Designing a nanobody against a YbjN domain-containing protein from Actinomyces

This site poses a problem of mixed chemistry. Aromatic and methionine side chains lie among many acidic residues and an occasional arginine, so a binder has to cover nonpolar surface without stranding the charged groups around it. The target is a YbjN domain-containing protein from Actinomyces, possibly a single domain of it, and the binder is a 124-residue nanobody (VHH). All structures and outcomes described here are model predictions, and none comes from an experiment.

Target sequence: MSTQPAVTLERVESWLTGEDLVFEHDDEGDIMVGFENCYFAFYMQAEGELLLARAYWRGRFPAEQMPELHDLADAHHQKAYGPRLSVLASQGDEGQETAILGTQMVEYVAQGRSDEQLAAFMDLVMRMNMRLFADIEERYPALVTWGDD

Starting nanobody: QVQLQESGGGLVQAGGSLRLSCATSTHLLSLYNMAWFRQAPGKEREFVAVLSNSGRRSDYANSVKNRFTISRDNAKNTVYLQMNSLKPEDTAVYYCAAGTGFSSLRGPDGYDNWGQGTQVTVSS

Folding the sequences together gives this model.
């Protein structure tokens, strides 16, 4: 049996507050954290056994670029341990079909985590996603003006 | 709380150069938009430069454009302001600021954390 305290979204909030990050809750109580170029969602799954971090890059692509984006995701997965990178269908402000990039990282927390262990996961989540999004912005600089956000 | 500490200020002659540093307490500098502001005696604090959290967007006040460059080193958790071709009107206390989100990047209200400032004095 683990002696580490249970992982909860309240403890994730404490980490965010310690980093001076503003967050909100959605209708289901999940945490949403916004940045200039992306946003994150944090939530628990499997009855509290999994802590999930998803991030969404702010830029939007015309839907016809989805094959290129799948190639981008495949290339990323060949060279990196994470995060998981997905190409997601979306709609622009006028209903046109667009694509966006989303990520996911997951931590099995059924046996609890110390504050240091939880902070290590949060740190990894932020570092990996921000590195990835910076690389995407280098590749697609025209989208950094955030077109159809 | 993110702590910011500026350094590198001083006295310099017109036409000279200085590099300001802003040491941050965060090892996650890529989360924050980082900006420099300055305040001369009797004037309001004014925007100088900003670098977006990803490092891919920057902006400058017209009065310093092409003379000043904002940059950062994520490994050292430090932001820099390289100031070239300095003029007496650049004399001010320079402040480093950190914030998140995409509200006004030029306005001081977009920043939650501020350093104590470093004095730059440009003699004619």
């Amino acid at each position: 049996m683990s002696t580490q305290p249970a992982v909860t979204l309240e403890r994730v909030e404490s980490w965010l507050t310690g980093e001076d990050l503003v967050f909100e809750h959605d209708d289901e109580g999940d945490i949403m954290v916004g940045f200039e170029n992306c946003y994150f969602a944090f939530y628990m799954q499997a009855e509290g056994e999994l802590l999930l971090a998803r991030a969404y890059w702010r830029g939007r692509f015309p839907a016809e670029q989805m094959p290129e984006l799948h190639d981008l995701a495949d290339a990323h997965h060949q060279k990196a341990y994470g995060p998981r990178l997905s190409v997601l269908a979306s709609q622009g402000d006028e209903g046109q079909e667009t694509a966006i990039l989303g990520t996911q990282m997951v931590e099995y927390v059924a046996q609890g985590r110390s504050d240091e262990q939880l902070a290590a996961f949060m740190d990894l989540v932020m570092r990996m996603n921000m590195r990835l999004f910076a690389d995407i912005e280098e590749r697609y600089p025209a989208l950094v003006t955030w077109g159809d956000d | 709380q993110v702590q910011l500490q500026e350094s590198g200020g001083g006295l310099v002659q017109a036409g000279g150069s200085l590099r300001l540093s802003c040491a941050t307490s965060t090892h996650l500098l890529s989360l924050y938009n980082m900006a420099w502001f300055r305040q001369a005696p009797g004037k309001e604090r004014e925007f100088v430069a900003v670098l977006s959290n990803s490092g891919r967007r920057s902006d400058y006040a017209n009065s310093v454009k092409n003379r000043f460059t904002i940059s950062r080193d994520n490994a050292k958790n430090t932001v820099y302001l390289q100031m070239n071709s300095l003029k007496p009107e650049d004399t001010a206390v320079y402040y480093c600021a950190a914030g998140t989100g995409f509200s006004s990047l030029r306005g001081p209200d977009g920043y939650d954390n501020w350093g104590q400032g470093t004095q730059v004095t440009v003699s004619s």

Residues are numbered sequentially along each chain, with no antibody numbering scheme. Substitutions are always in the binder, and each variant is compared with its parent sequence, the best design up to that point.

At the start, the binder's CDR1 places Leu28 and Leu31 on a patch that includes the target's Trp15, Leu21, Phe35, Met126 and Met130. CDR2 reaches the target's Asn37, Glu137 and Glu138, while CDR3 lies against its Phe35, Glu36 and Arg58.

1. N33R replaces a CDR1 asparagine that only grazes the target's Glu36. The variant is predicted to bind more tightly and becomes the parent sequence. Arg33 lies against Glu36, and the binder's Asn53 gains a hydrogen bond involving backbone with that glutamate, although some hydrogen bonds near the target's Glu19 and Asp20 disappear. A longer, positively charged side chain probably suits this acidic neighbor.

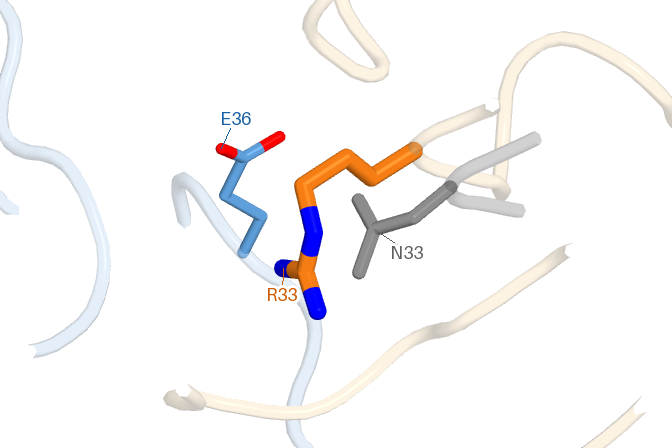
N33R beside the target's Glu36, with the old side chain in gray, the new one in orange and target residues in blue. These views use one predicted model apiece and draw its polar contacts as dashes; only those that persist from model to model count as bonds in the text.

2. F102R changes a CDR3 phenylalanine that rests on the target's Phe35, Glu36 and Arg58. Predicted affinity is higher, and the substitution is carried forward. Arg102 keeps the Glu36 and Arg58 contacts and donates a hydrogen bond to the backbone of Gly147, while the binder's Val50 meets the target's Trp146. Reaching this C-terminal loop, which a phenyl ring cannot hydrogen-bond to, may outweigh having another positive charge near Arg58.

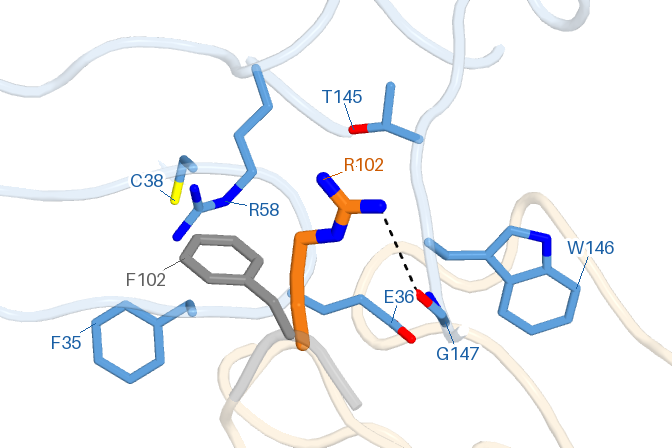
F102R with the target's Phe35, Glu36, Arg58 and Thr145 to Gly147.

3. S30F puts an aromatic ring in CDR1, where serine makes only slight contact with the target's Met130. Predicted affinity is essentially unchanged, so the parent sequence stays. Phe30 covers Met126, Arg127 and Met130, but the binder's Leu28 leaves Met126 and Arg127 for Glu19. The ring appears to take over surface that was already covered.

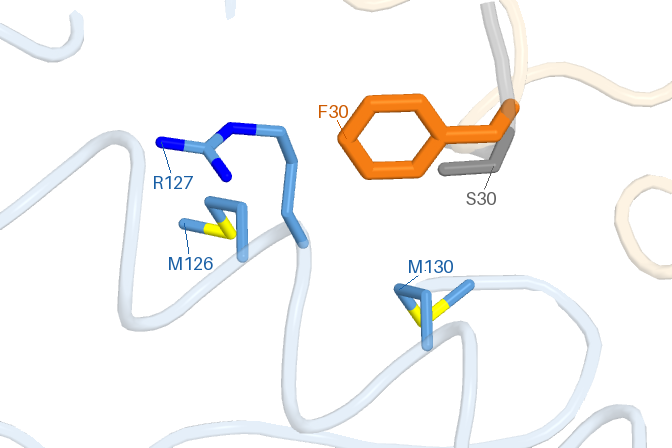
S30F with the target's Met126, Arg127 and Met130.

4. S103N alters a CDR3 serine at the fringe of the target's Gly147 and Asp148. The variant is predicted to bind about as well as the parent sequence and is not kept. Asn103 is just as loosely engaged with those residues, so the amide seems to find no useful partner.

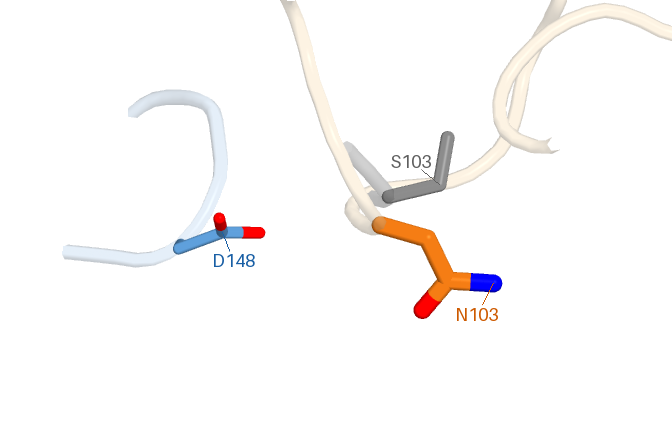
S103N near the target's Asp148.

5. N53V replaces the CDR2 asparagine that hydrogen-bonds to the target's Asn37 and, through backbone, to Glu36. This is predicted to diminish binding greatly, and the variant is dropped. Val53 retains the Glu36 bond and touches Met130, but it cannot bond to Asn37. The binder's Arg33 and Val50 also lose their contacts with Glu36 and Trp146. New hydrogen bonds elsewhere do not compensate, which suggests that the amide's interaction matters more than added nonpolar contact.

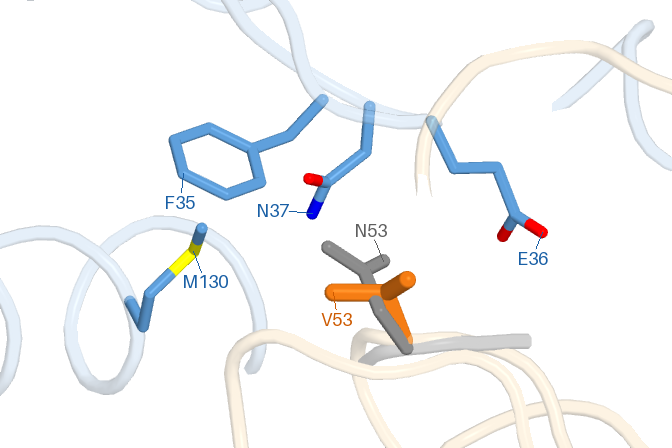
N53V with the target's Phe35, Glu36, Asn37 and Met130.

6. N53D swaps the same amide, the partner of the target's Asn37, for a carboxylate of nearly identical shape. The variant is expected to be a much weaker binder and is set aside. No reliable bound arrangement emerges, so its contacts cannot be read. Plausibly, aspartate fares poorly because it lacks a side-chain hydrogen-bond donor and brings negative charge close to Glu36.

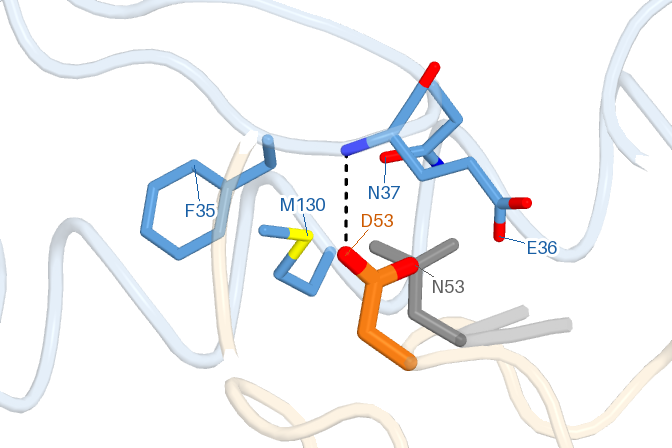
N53D with the target's Phe35, Glu36, Asn37 and Met130.

7. L31V shortens a CDR1 leucine that nestles among the target's Leu21, Phe35, Met126 and Met130. Predicted binding holds about level, and leucine is retained. Val31 still reaches Phe35 and Met130 but falls short of the others. A smaller hydrophobic residue may be enough as long as that part of the patch stays covered.

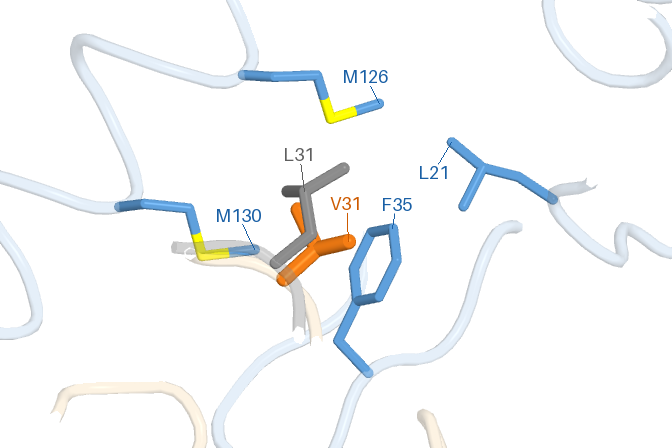
L31V with the target's Leu21, Phe35, Met126 and Met130.

8. N53Y introduces a phenol in place of the asparagine bonded to the target's Glu36 and Asn37. Predicted affinity is far lower, leaving the parent sequence in place. The complex cannot be modelled with confidence. Tyrosine can form hydrogen bonds, but its hydroxyl sits at the end of a bulky ring and is probably unable to stand in for the compact amide.

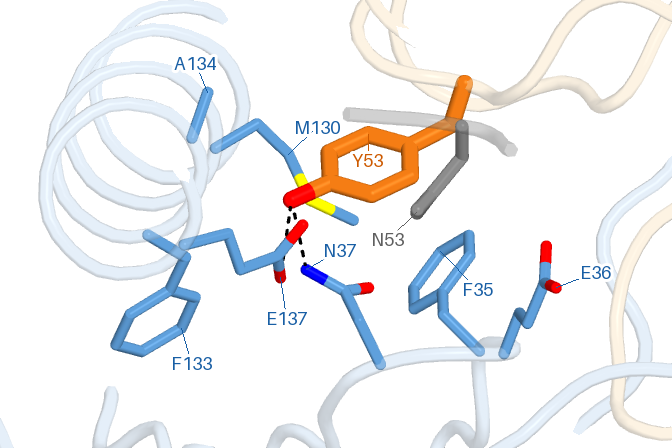
N53Y with target residues including Phe35, Glu36, Asn37, Met130 and Glu137.

9. R56T and D112N are made together. Arg56 in CDR2 lies along the target's Ala134, Glu137 and Glu138, with a hydrogen bond to the Ala134 backbone and a salt bridge to Glu138, whereas Asp112 in CDR3 has no lasting target contact. The pair is predicted to boost binding, and both enter the parent sequence. Thr56 hydrogen-bonds to Glu137, and Asn112 stays off the target. Elsewhere the binder's Tyr32 engages Glu19 and Leu21, while Arg33 loses a salt bridge with Glu36. A short hydroxyl side chain may fit this helix well, or removing a negative charge may help against an acidic target, but neither substitution can be credited alone.

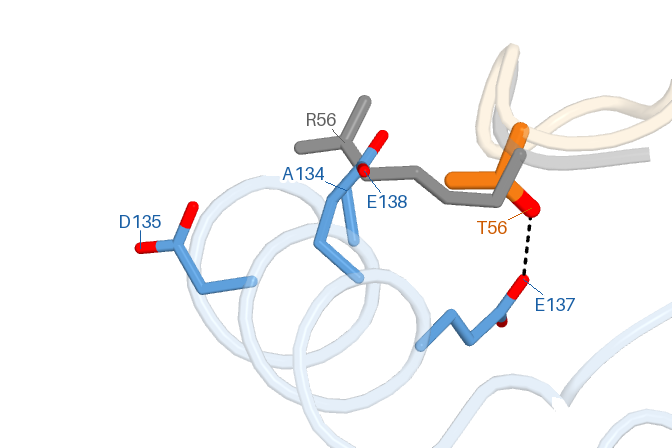
R56T with the target's Ala134, Asp135, Glu137 and Glu138.

10. G99T adds a side chain to a CDR3 glycine that makes no persistent contact with the target. The variant is predicted to bind better and is adopted. Thr99 makes no such contact either, but the salt bridge from the binder's Arg33 to Glu36 returns and Gln1 bonds to Asp20, while Tyr32 releases Glu19 and Leu21. The effect is presumably indirect, perhaps because threonine restricts a loop that glycine leaves flexible.

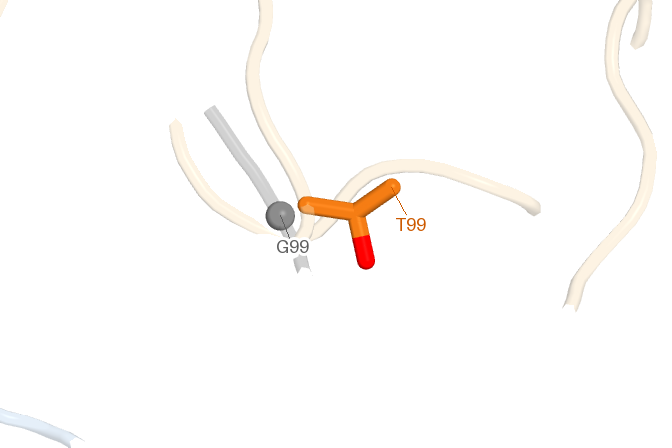
G99T, with no target residue close enough to be drawn.

11. R33L exchanges the arginine that lies against the target's Glu36, and forms a salt bridge with it, for an uncharged side chain. The variant is predicted to bind more weakly, so arginine stays. Leu33 still touches Glu36 but cannot pair with its charge. Taken with variant 1, this suggests that positive charge matters here beyond simply filling the space.

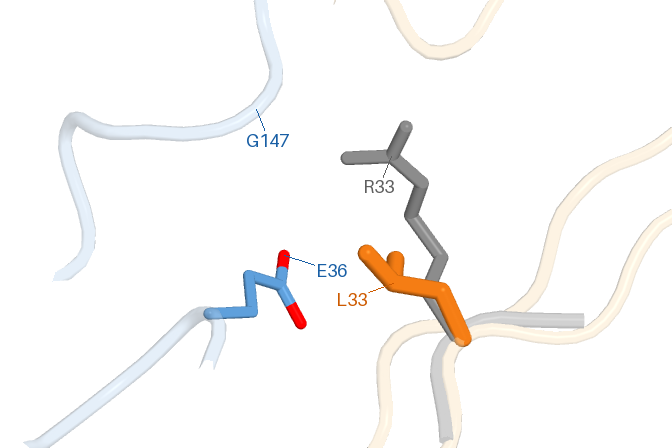
R33L with the target's Glu36 and Gly147.

12. S104H and L105I change neighbors in CDR3, where Ser104 brushes the target's Asp148 and Leu105 rests against Trp146 and Gly147. There is no appreciable change in predicted affinity, and neither is carried forward. His104 only skims Asp149, and Ile105 reproduces the leucine's contacts, so the interface seems to gain nothing new.

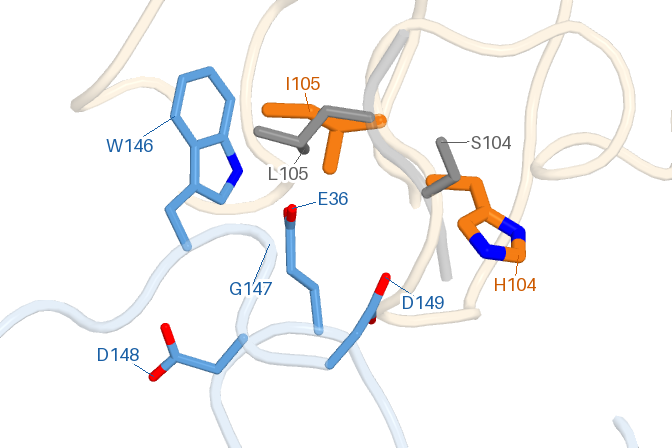
S104H and L105I with the target's Glu36 and Trp146 to Asp149.

13. T56R and R102K are combined. Thr56 touches the target's Ala134 and hydrogen-bonds to Glu137, while Arg102 lies by Glu36 and the like-charged Arg58, bonding to Thr145 and the Glu36 backbone. This variant is predicted to bind worse and is discarded. Arg56 forms salt bridges with Asp135 and Glu138 but lacks the hydrogen bond to Glu137. Lys102 bonds to the Gly147 backbone in place of the arginine's partners. Either change could be responsible, and the added salt bridges are evidently not enough to offset the cost.

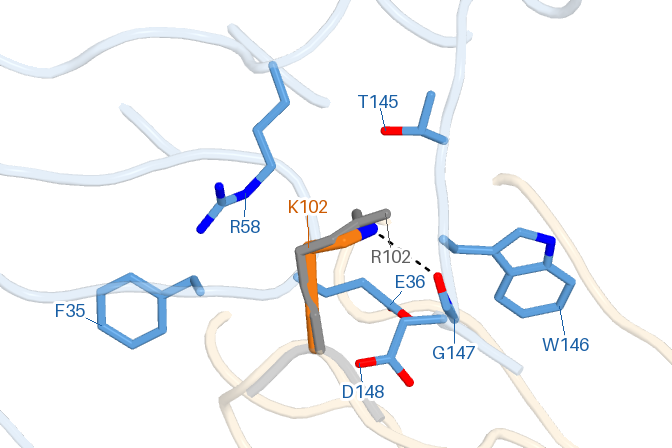
R102K with target residues including Glu36, Arg58, Thr145 and Gly147.

14. R57Q and D59S remove opposite charges from CDR2, where Arg57 contacts the target's Val144 and Trp146 and Asp59 also contacts Trp146. Binding is predicted to be much the same, and the parent sequence is unchanged. Gln57 touches Val144 and Gly147, Ser59 sits loosely near Gly147 and Asp148, and the binder's Leu105 picks up Asp148 and Asp149. Contacts along the target's tail appear to be traded with little net effect.

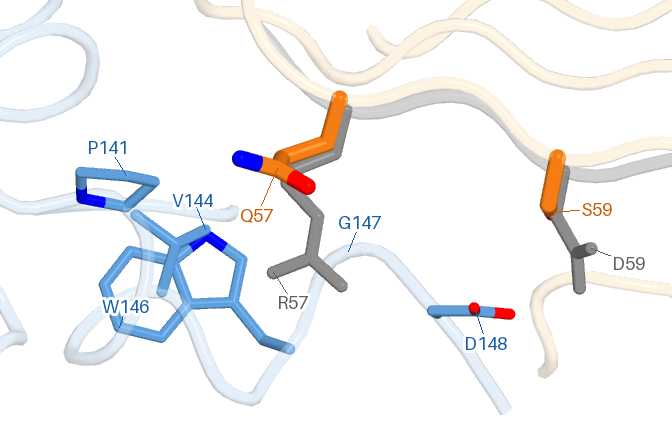
R57Q and D59S with the target's Pro141, Val144 and Trp146 to Asp148.

15. S30F is made again, now in the current parent sequence, where the serine still only grazes the target's Met130. It is predicted neither to boost nor to diminish binding appreciably, and is left out. As before, Phe30 takes up Met126, Arg127 and Met130 while the binder's Leu28 shifts to Glu19, supporting the idea that these binder residues compete for one surface.

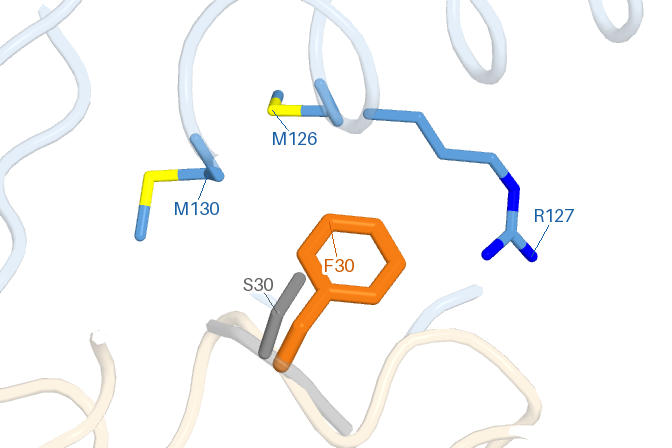
S30F in the later parent sequence, with the target's Met126, Arg127 and Met130.

16. N53F places a nonpolar ring where asparagine lies against the target's Glu36 and hydrogen-bonds to both it and Asn37. The variant is predicted to bind far more weakly and is not taken up. Its placement on the target is too uncertain to interpret. With valine, aspartate and tyrosine, it points to a position that needs small size, polarity and neutrality together.

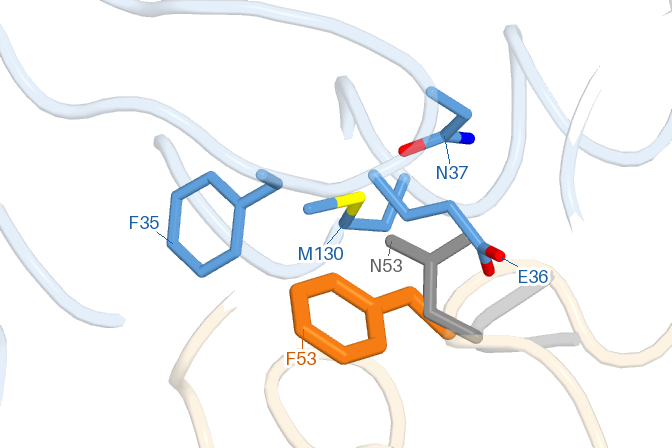
N53F with the target's Phe35, Glu36, Asn37 and Met130.

17. S103R replaces a serine whose backbone now hydrogen-bonds to the backbone of the target's Asp148. The variant is expected to be a comparable binder, and serine remains. Arg103 lacks that bond and makes only glancing contact with Asp149. Nearby acidic residues seem not to reward an arginine that never settles against them.

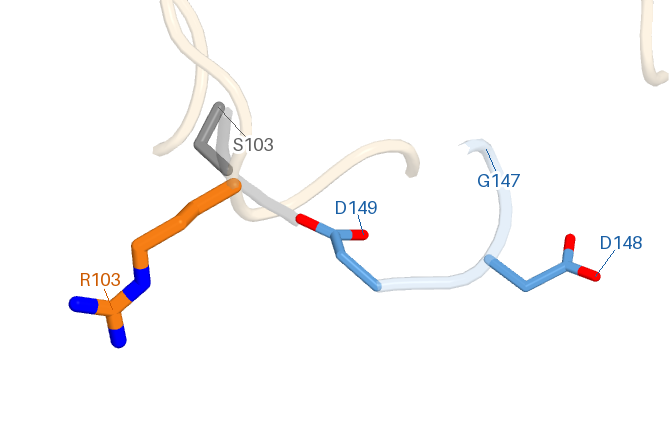
S103R with the target's Gly147, Asp148 and Asp149.

18. L105F enlarges the CDR3 leucine that rests against the target's Trp146 and Gly147. Predicted affinity stays about the same, so the substitution is not kept. Phe105 preserves both contacts and also reaches Glu36. As with isoleucine in variant 12, the position appears to accept a different hydrophobic shape without benefiting from it.

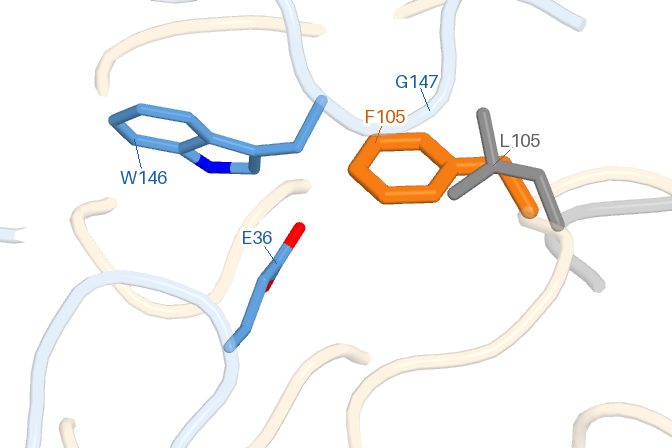
L105F with the target's Glu36, Trp146 and Gly147.

The best design overall is variant 10, which carries N33R, R56T, G99T, F102R and D112N. It is predicted to bind far more tightly than the starting nanobody, and its interface is modelled with confidence.

Final nanobody: QVQLQESGGGLVQAGGSLRLSCATSTHLLSLYRMAWFRQAPGKEREFVAVLSNSGTRSDYANSVKNRFTISRDNAKNTVYLQMNSLKPEDTAVYYCAATTGRSSLRGPDGYNNWGQGTQVTVSS

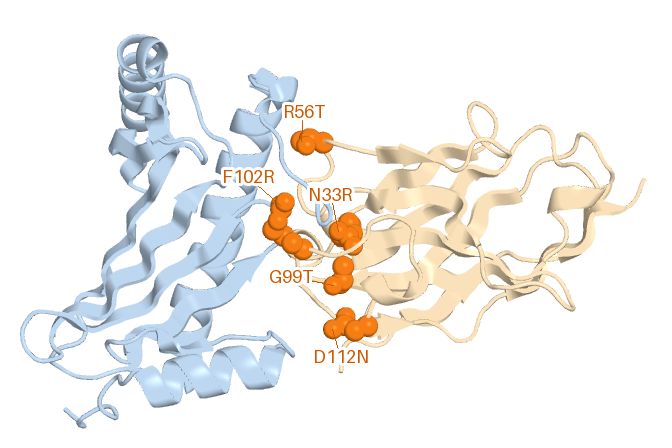
The final complex, with the target in pale blue, the binder in pale orange and the side chains that differ from the start as orange spheres.

The predictions favor a binder organized around the target's Glu36 and Asn37. Binder position 53 is the most sensitive of those varied and calls for asparagine, whose small neutral amide bonds to Asn37. Position 33 favors arginine paired with Glu36, and position 102 favors arginine over phenylalanine, reaching from Glu36 to the C-terminal loop. Threonine is preferred to glycine at position 99, apparently for an indirect reason. Thr56, bonded to the target's Glu137, and Asn112 are favored as a pair.

Hydrophobic contacts flank this polar center. The binder's Leu28 and Leu31 cover the patch around the target's Phe35, Met126 and Met130, and Val50 and Leu105 meet Trp146. Of these, positions 31 and 105 tolerate the other nonpolar residues tried, while 28 and 50 are untested. The predictions argue against valine, aspartate or an aromatic ring at position 53, and against giving up the charge at position 33. They show no benefit from extra bulk at positions 30, 103 or 105, and favor added positive charge only where it finds a well-placed partner.